The starting design was a minibinder of two helices joined by a loop, modelled against a glutaredoxin from Pseudomonadota. All structures and binding outcomes here were computed, not measured.

The target sequence: MSRSVLDQSCIHPSAVSSVGGGYQETLNEVQQALAENSIVVVGMAQNPFCRKARQQLQKSGHSFCDLSYGSYFSQWHRRLAIKLWSGWPSLPMVFVNGVLIGGANELQALASSGELDTLLSDKK

The starting binder: DKEKEAKLKEVLRLMDKVMKKMDKVYAEEDEGSEEAEKKYEKEMKKLFDKLDGLEFLYDDIKNN

In silico complex, binder last:
């Protein structure tokens, strides 16, 4: 099982030397959460779709790691870095067993179909 | 350079404008009727879509 990640060979050397600091630390935090948790929600405050995703997981009784990166004015550079890394253009981002399933609508669909429970049973 | 900085500054201004509107919409969220919640979510979706697009535009300008 693997996730698509931009290969270092696809990054120009001058860009590689600039990667790090806040962006890399943020990405490391997300990747560590993915390694340690069956469900990870990457989101922000004051976003109704992030609220929906969290509420749905709480209602279903599933444990999840909630990574929250600021609100409208704060930390938007970090949120942008995460979107660029994952390829998902918006928040929330929901990961199940390290696999990006999408946002709030996609989580709702997986939960409603029973597939969410199936995915979690296979990994545990 | 200066042309790139001017473009980035304009994008940041547009982002700030969207963010201020989001803050106002958030502060004016209605009581919890189902219709009010759907209206709020629809408005916020428009604003988040605009903000997300501006963020990607910022990145595009910065890297070119």

The binder's first helix lay across the target's aromatic Y72, F73 and W76. Its second ran from the target's P48 and F49 to a patch formed by L80, K83, L84 and P89. Salt bridges reached the target's R51, K52 and K83.

We begin with D59E, for which predicted binding went down. The binder's D59 had rested against the target's L84, and the variant could not be placed reliably. Glutamate keeps the charge and adds length, perhaps a poor match beside a leucine. The starting design remained the baseline.

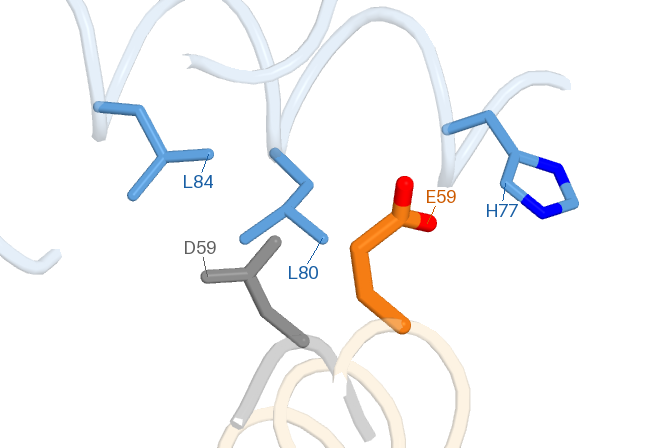
D59E near the target's H77, L80 and L84, with the old side chain gray, the new one orange and target residues blue. Here and below, any dashes link polar atoms that lie close in one sampled model; the discussion ignores those that don't recur across predictions.

With D16W installed, the design was predicted to be a superior binder. The aspartate in the first helix had only grazed the target's F73, whereas tryptophan settled against it. A broad ring plausibly covers an exposed phenylalanine better than a small charged group can. This became the baseline.

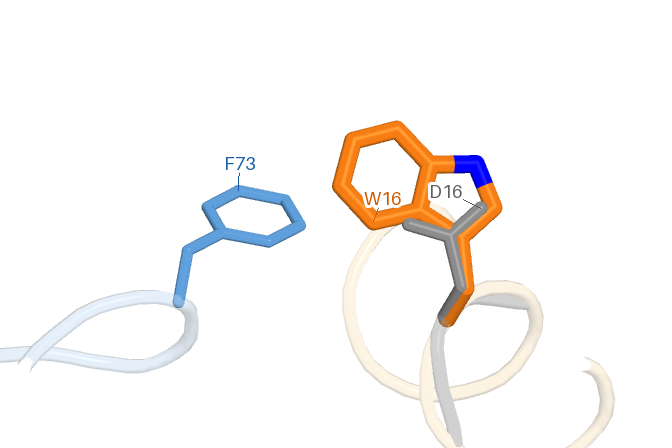
D16W beside the target's F73.

Predicted affinity for the M19Y, K45F variant fell sharply. The binder's M19 had touched the target's Y72, F73 and W76, and its K45 had leaned on F49. No dependable pose emerged. A rigid ring may fit poorly where flexible methionine nestled among aromatics, though either substitution could have been responsible.

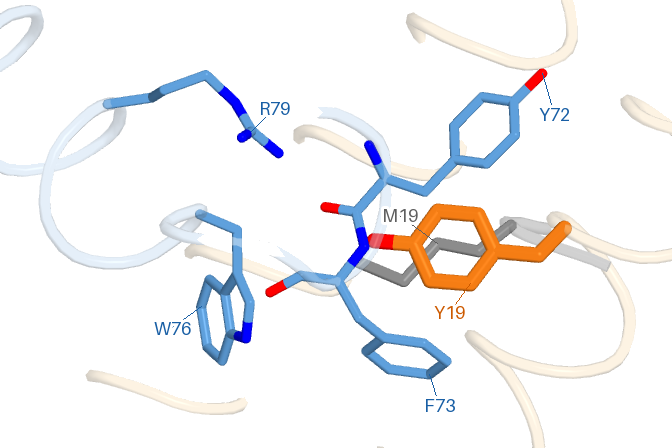
M19Y among the target's Y72, F73, W76 and R79.

Think of D52E with D59P as a large downgrade to predicted binding. The binder's D52 had formed a salt bridge with the target's K83 and touched S90, while D59 met L84. The new arrangement was uncertain. Glutamate could have misplaced the charge, or proline could have disrupted the end of the helix.

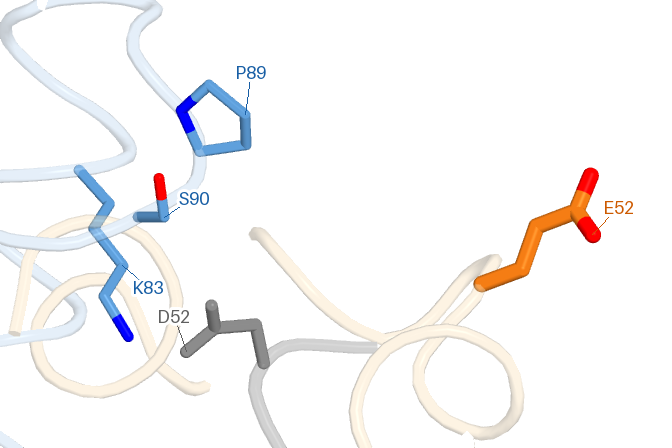
D52E laid onto the earlier pose, with the target's K83, P89 and S90.

With K45G and D59A, the modelled hold on the target tightened. Both new residues made only light contact, glycine with the target's F49 and alanine with L80 and L84. Elsewhere, the binder's D23 gained a hydrogen bond to Y72, and its Y26 and Y40 gained them to Q46, the latter through the target's backbone. The binder's W16 lost F73, and M19 lost W76. Removing charges beside hydrophobic residues may have let the helices resettle. Both substitutions entered the baseline.

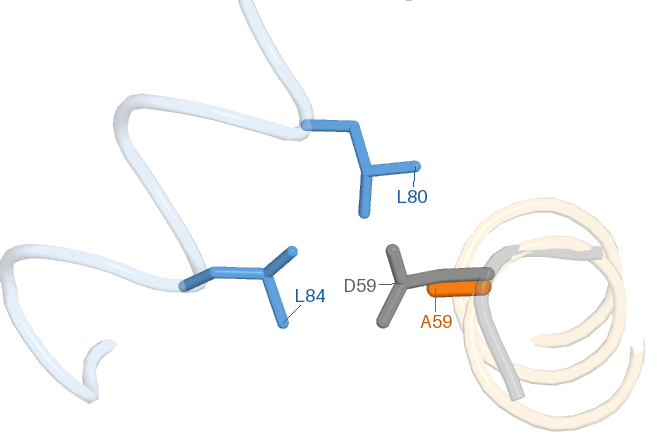
D59A beside the target's L80 and L84.

Next came D23W, M44T and A59F, which appeared to impair modelled binding severely. The binder's D23 had hydrogen-bonded to the target's Y72, its M44 had lain against P48 and Y72, and A59 had brushed L80 and L84. The variant found no convincing placement. Two bulky rings may have crowded the interface, or threonine may have been too short to replace methionine.

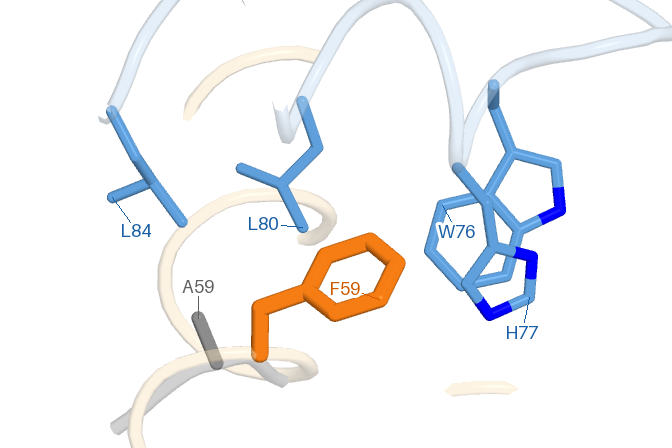
A59F laid onto the earlier pose, with the target's W76, H77, L80 and L84.

When M19R, M22L and S33I were made together, predicted binding went down steeply. Both binder methionines had contacted the target's Y72, with M19 also reaching F73, while the loop residue S33 had no steady partner. The pose was unresolved. Burying arginine's charge among those rings seemed a likely cost, but it was not tested alone.

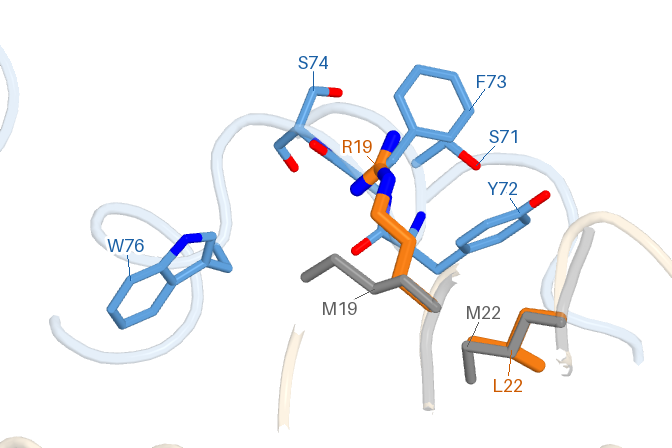
M19R and M22L laid onto the earlier pose, with the target's S71, Y72, F73, S74 and W76.

With E55R, F56T and Y58W installed, the design was a far inferior binder by prediction. The binder's E55 had paired with the target's K83, F56 had covered L80, K83, L84 and P89, and Y58 had met W76. No trustworthy complex resulted. Arginine presumably repelled the lysine, and threonine offered much less hydrophobic surface than phenylalanine.

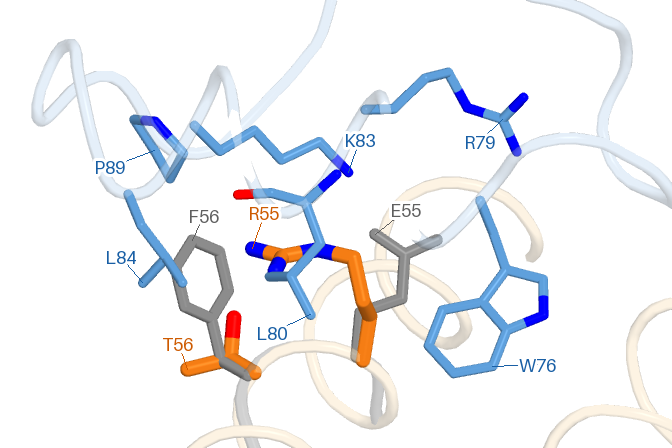
E55R and F56T laid onto the earlier pose, with the target's W76, R79, L80, K83, L84 and P89.

Computed affinity for the M15F, M44D, F56L variant dropped a long way. These substitutions altered the binder's contacts with the target's W76, with P48 and Y72, and with the patch around L84, respectively. The binding mode was left in doubt. Aspartate put charge at a hydrophobic contact and leucine shrank another, but their effects could not be separated.

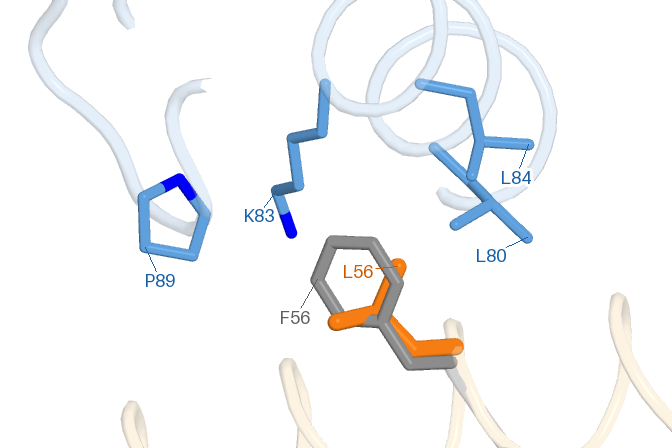
F56L laid onto the earlier pose, with the target's L80, K83, L84 and P89.

F48M amounted to a major downgrade in predicted binding. The binder's phenylalanine had contacted the target's M44, Q46, N47 and Y72. Methionine kept the last two and added F49. The hydrogen bonds from the binder's D23 and Y26 disappeared, as did E55's contact with W76, although W16, M19 and K20 gained aromatic contacts. This mixed exchange did not readily explain so large a loss.

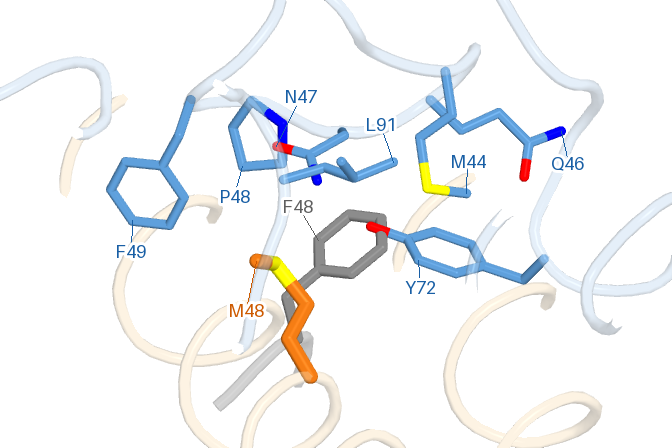
F48M among the target's M44, Q46, N47, P48, F49, Y72 and L91.

With L51D, the computed hold loosened greatly. The binder's L51 had only skimmed the target's Y72, yet the variant had no reliable pose. That contact hardly accounted for the result. The leucine may have helped hold the two helices together, a job poorly suited to aspartate.

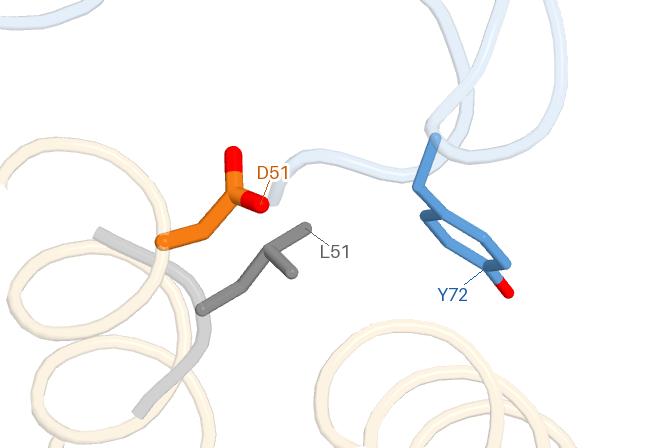
L51D near the target's Y72.

Modelled together, M22L, E41L and F48L appeared to enhance binding. The binder's L22 kept the contact with the target's Y72. Its L41 gave up a salt bridge to K52 but lay against P48, F49 and K52, and L48 traded the phenylalanine's partners for F49. The binder's W16 and K20 regained F73, and M19 regained W76, while the earlier hydrogen bonds from D23, Y26 and Y40 were lost.

Better hydrophobic coverage of the target's F49 may have helped. However, F48M had also reached F49 and fared badly, so that contact alone was evidently insufficient. All three leucines joined the baseline.

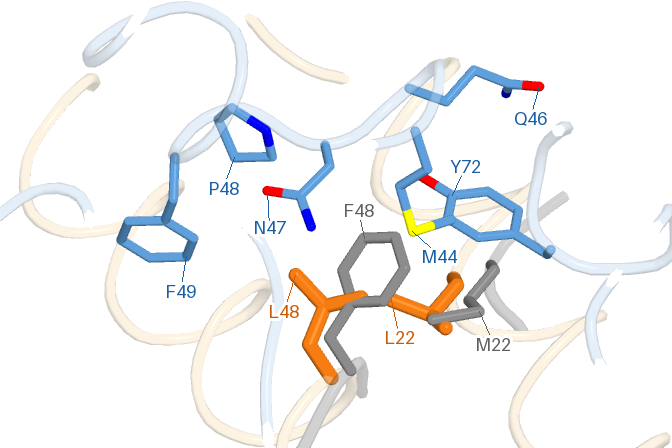
F48L and M22L with the target's M44, Q46, N47, P48, F49 and Y72.

Making E31A, E37R and E55F sent predicted binding far down. The binder's E31 and E55 had formed salt bridges with the target's R51 and K83, and E37 had sat lightly against K52. The model could not settle on a pose. Removing three acids and adding a base probably suited this positively charged surface poorly.

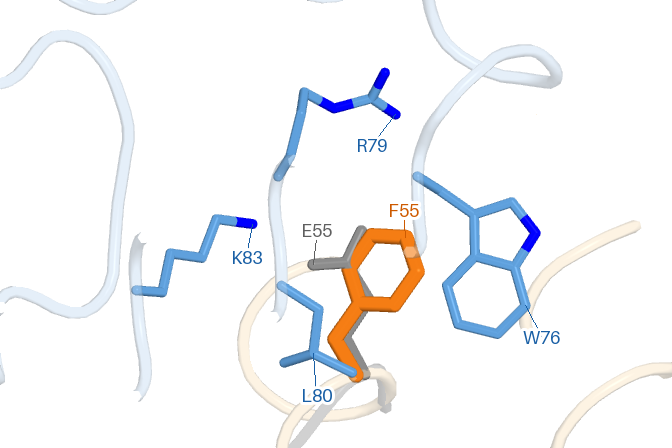
E55F laid onto the earlier pose, with the target's W76, R79, L80 and K83.

With K2E, L12E and K39A installed, the design was predicted to be a roughly equivalent binder. Binder positions 2 and 39 had no steady target contact before or after. Position 12 lost its contact with the target's W76, while the binder's N63 picked up S18. The leucine thus seemed dispensable in this combination, and the baseline stood.

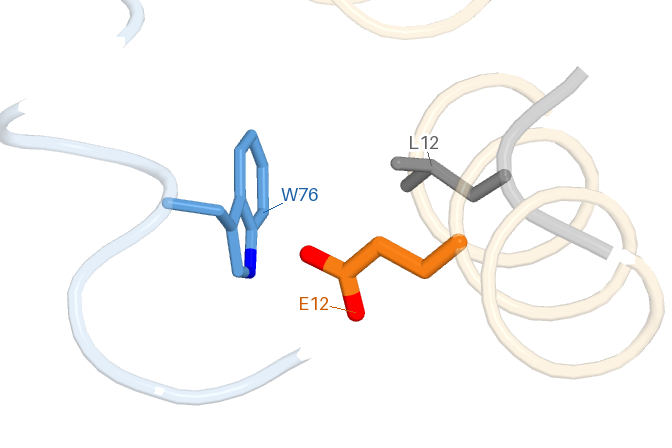
L12E near the target's W76.

Predicted affinity for the D23L, Y26H variant stayed about the same. The binder's D23 had by now been hydrogen-bonding to the target's Q46 and touching Y72, whereas leucine lay against Y72 and F73. Histidine preserved the tyrosine's contact with Q46, and the binder's M44 regained Y72. Added hydrophobic contact may have offset the lost hydrogen bond. Neither substitution was kept.

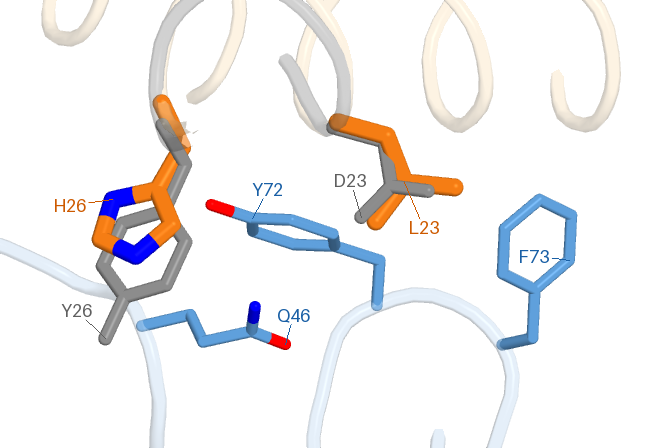
D23L and Y26H with the target's Q46, Y72 and F73.

Think of Y26Q, L41A and F56E as a steep downgrade to expected binding. Glutamine still met the target's Q46, but alanine retained only a faint touch on F49, losing P48 and K52. Glutamate held none of the phenylalanine's contacts with K83, L84 and P89, and the binder's D23 slipped off Y72. Stripping hydrophobic cover from both ends of the second helix was the likely cause.

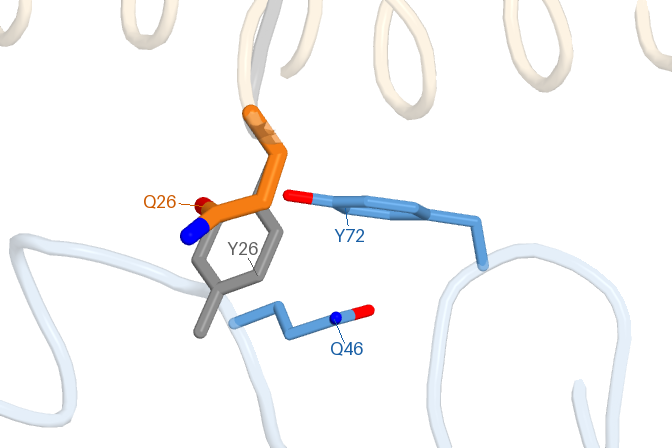
Y26Q with the target's Q46 and Y72, the old binder laid onto the new pose.

The best design therefore carried D16W, M22L, E41L, K45G, F48L and D59A. It was predicted to bind far better than the start, with a confidently modelled interface.

Its sequence: DKEKEAKLKEVLRLMWKVMKKLDKVYAEEDEGSEEAEKKYLKEMGKLLDKLDGLEFLYADIKNN

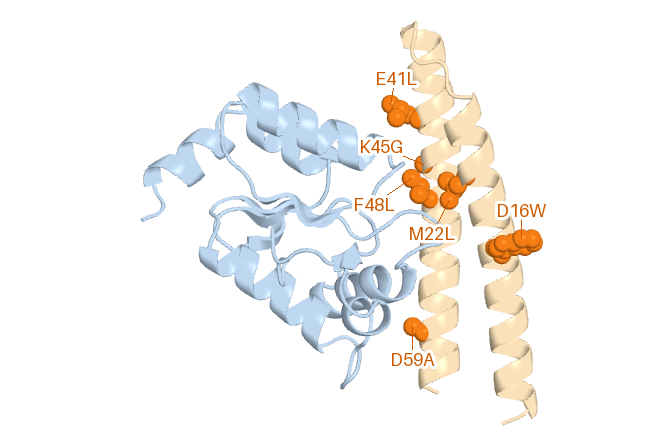
The final complex, with the target pale blue, the binder pale orange and side chains that differ from the start as orange spheres.

So what does this target want? The predictions favor hydrophobic cover for its Y72, F73 and W76, supplied by the binder's M15, W16, M19, L22 and Y58, with W16 the only gain shown in isolation. Around the target's P48 and F49, they favor the binder's Y40, L41, M44 and L48, together with glycine at 45. Near the target's L84, they favor phenylalanine at binder position 56 and a small, uncharged residue at 59. Acids at binder positions 31, 52 and 55 complement the target's R51 and K83, while positions 12, 23 and 26 appear more forgiving.

The predictions argue against aspartate at binder position 51, methionine at 48 and glutamate at 59. With less certainty, because those substitutions came in groups, they also discourage replacing M19 or M44, shrinking F56, or removing the acids that face the target's positive charges.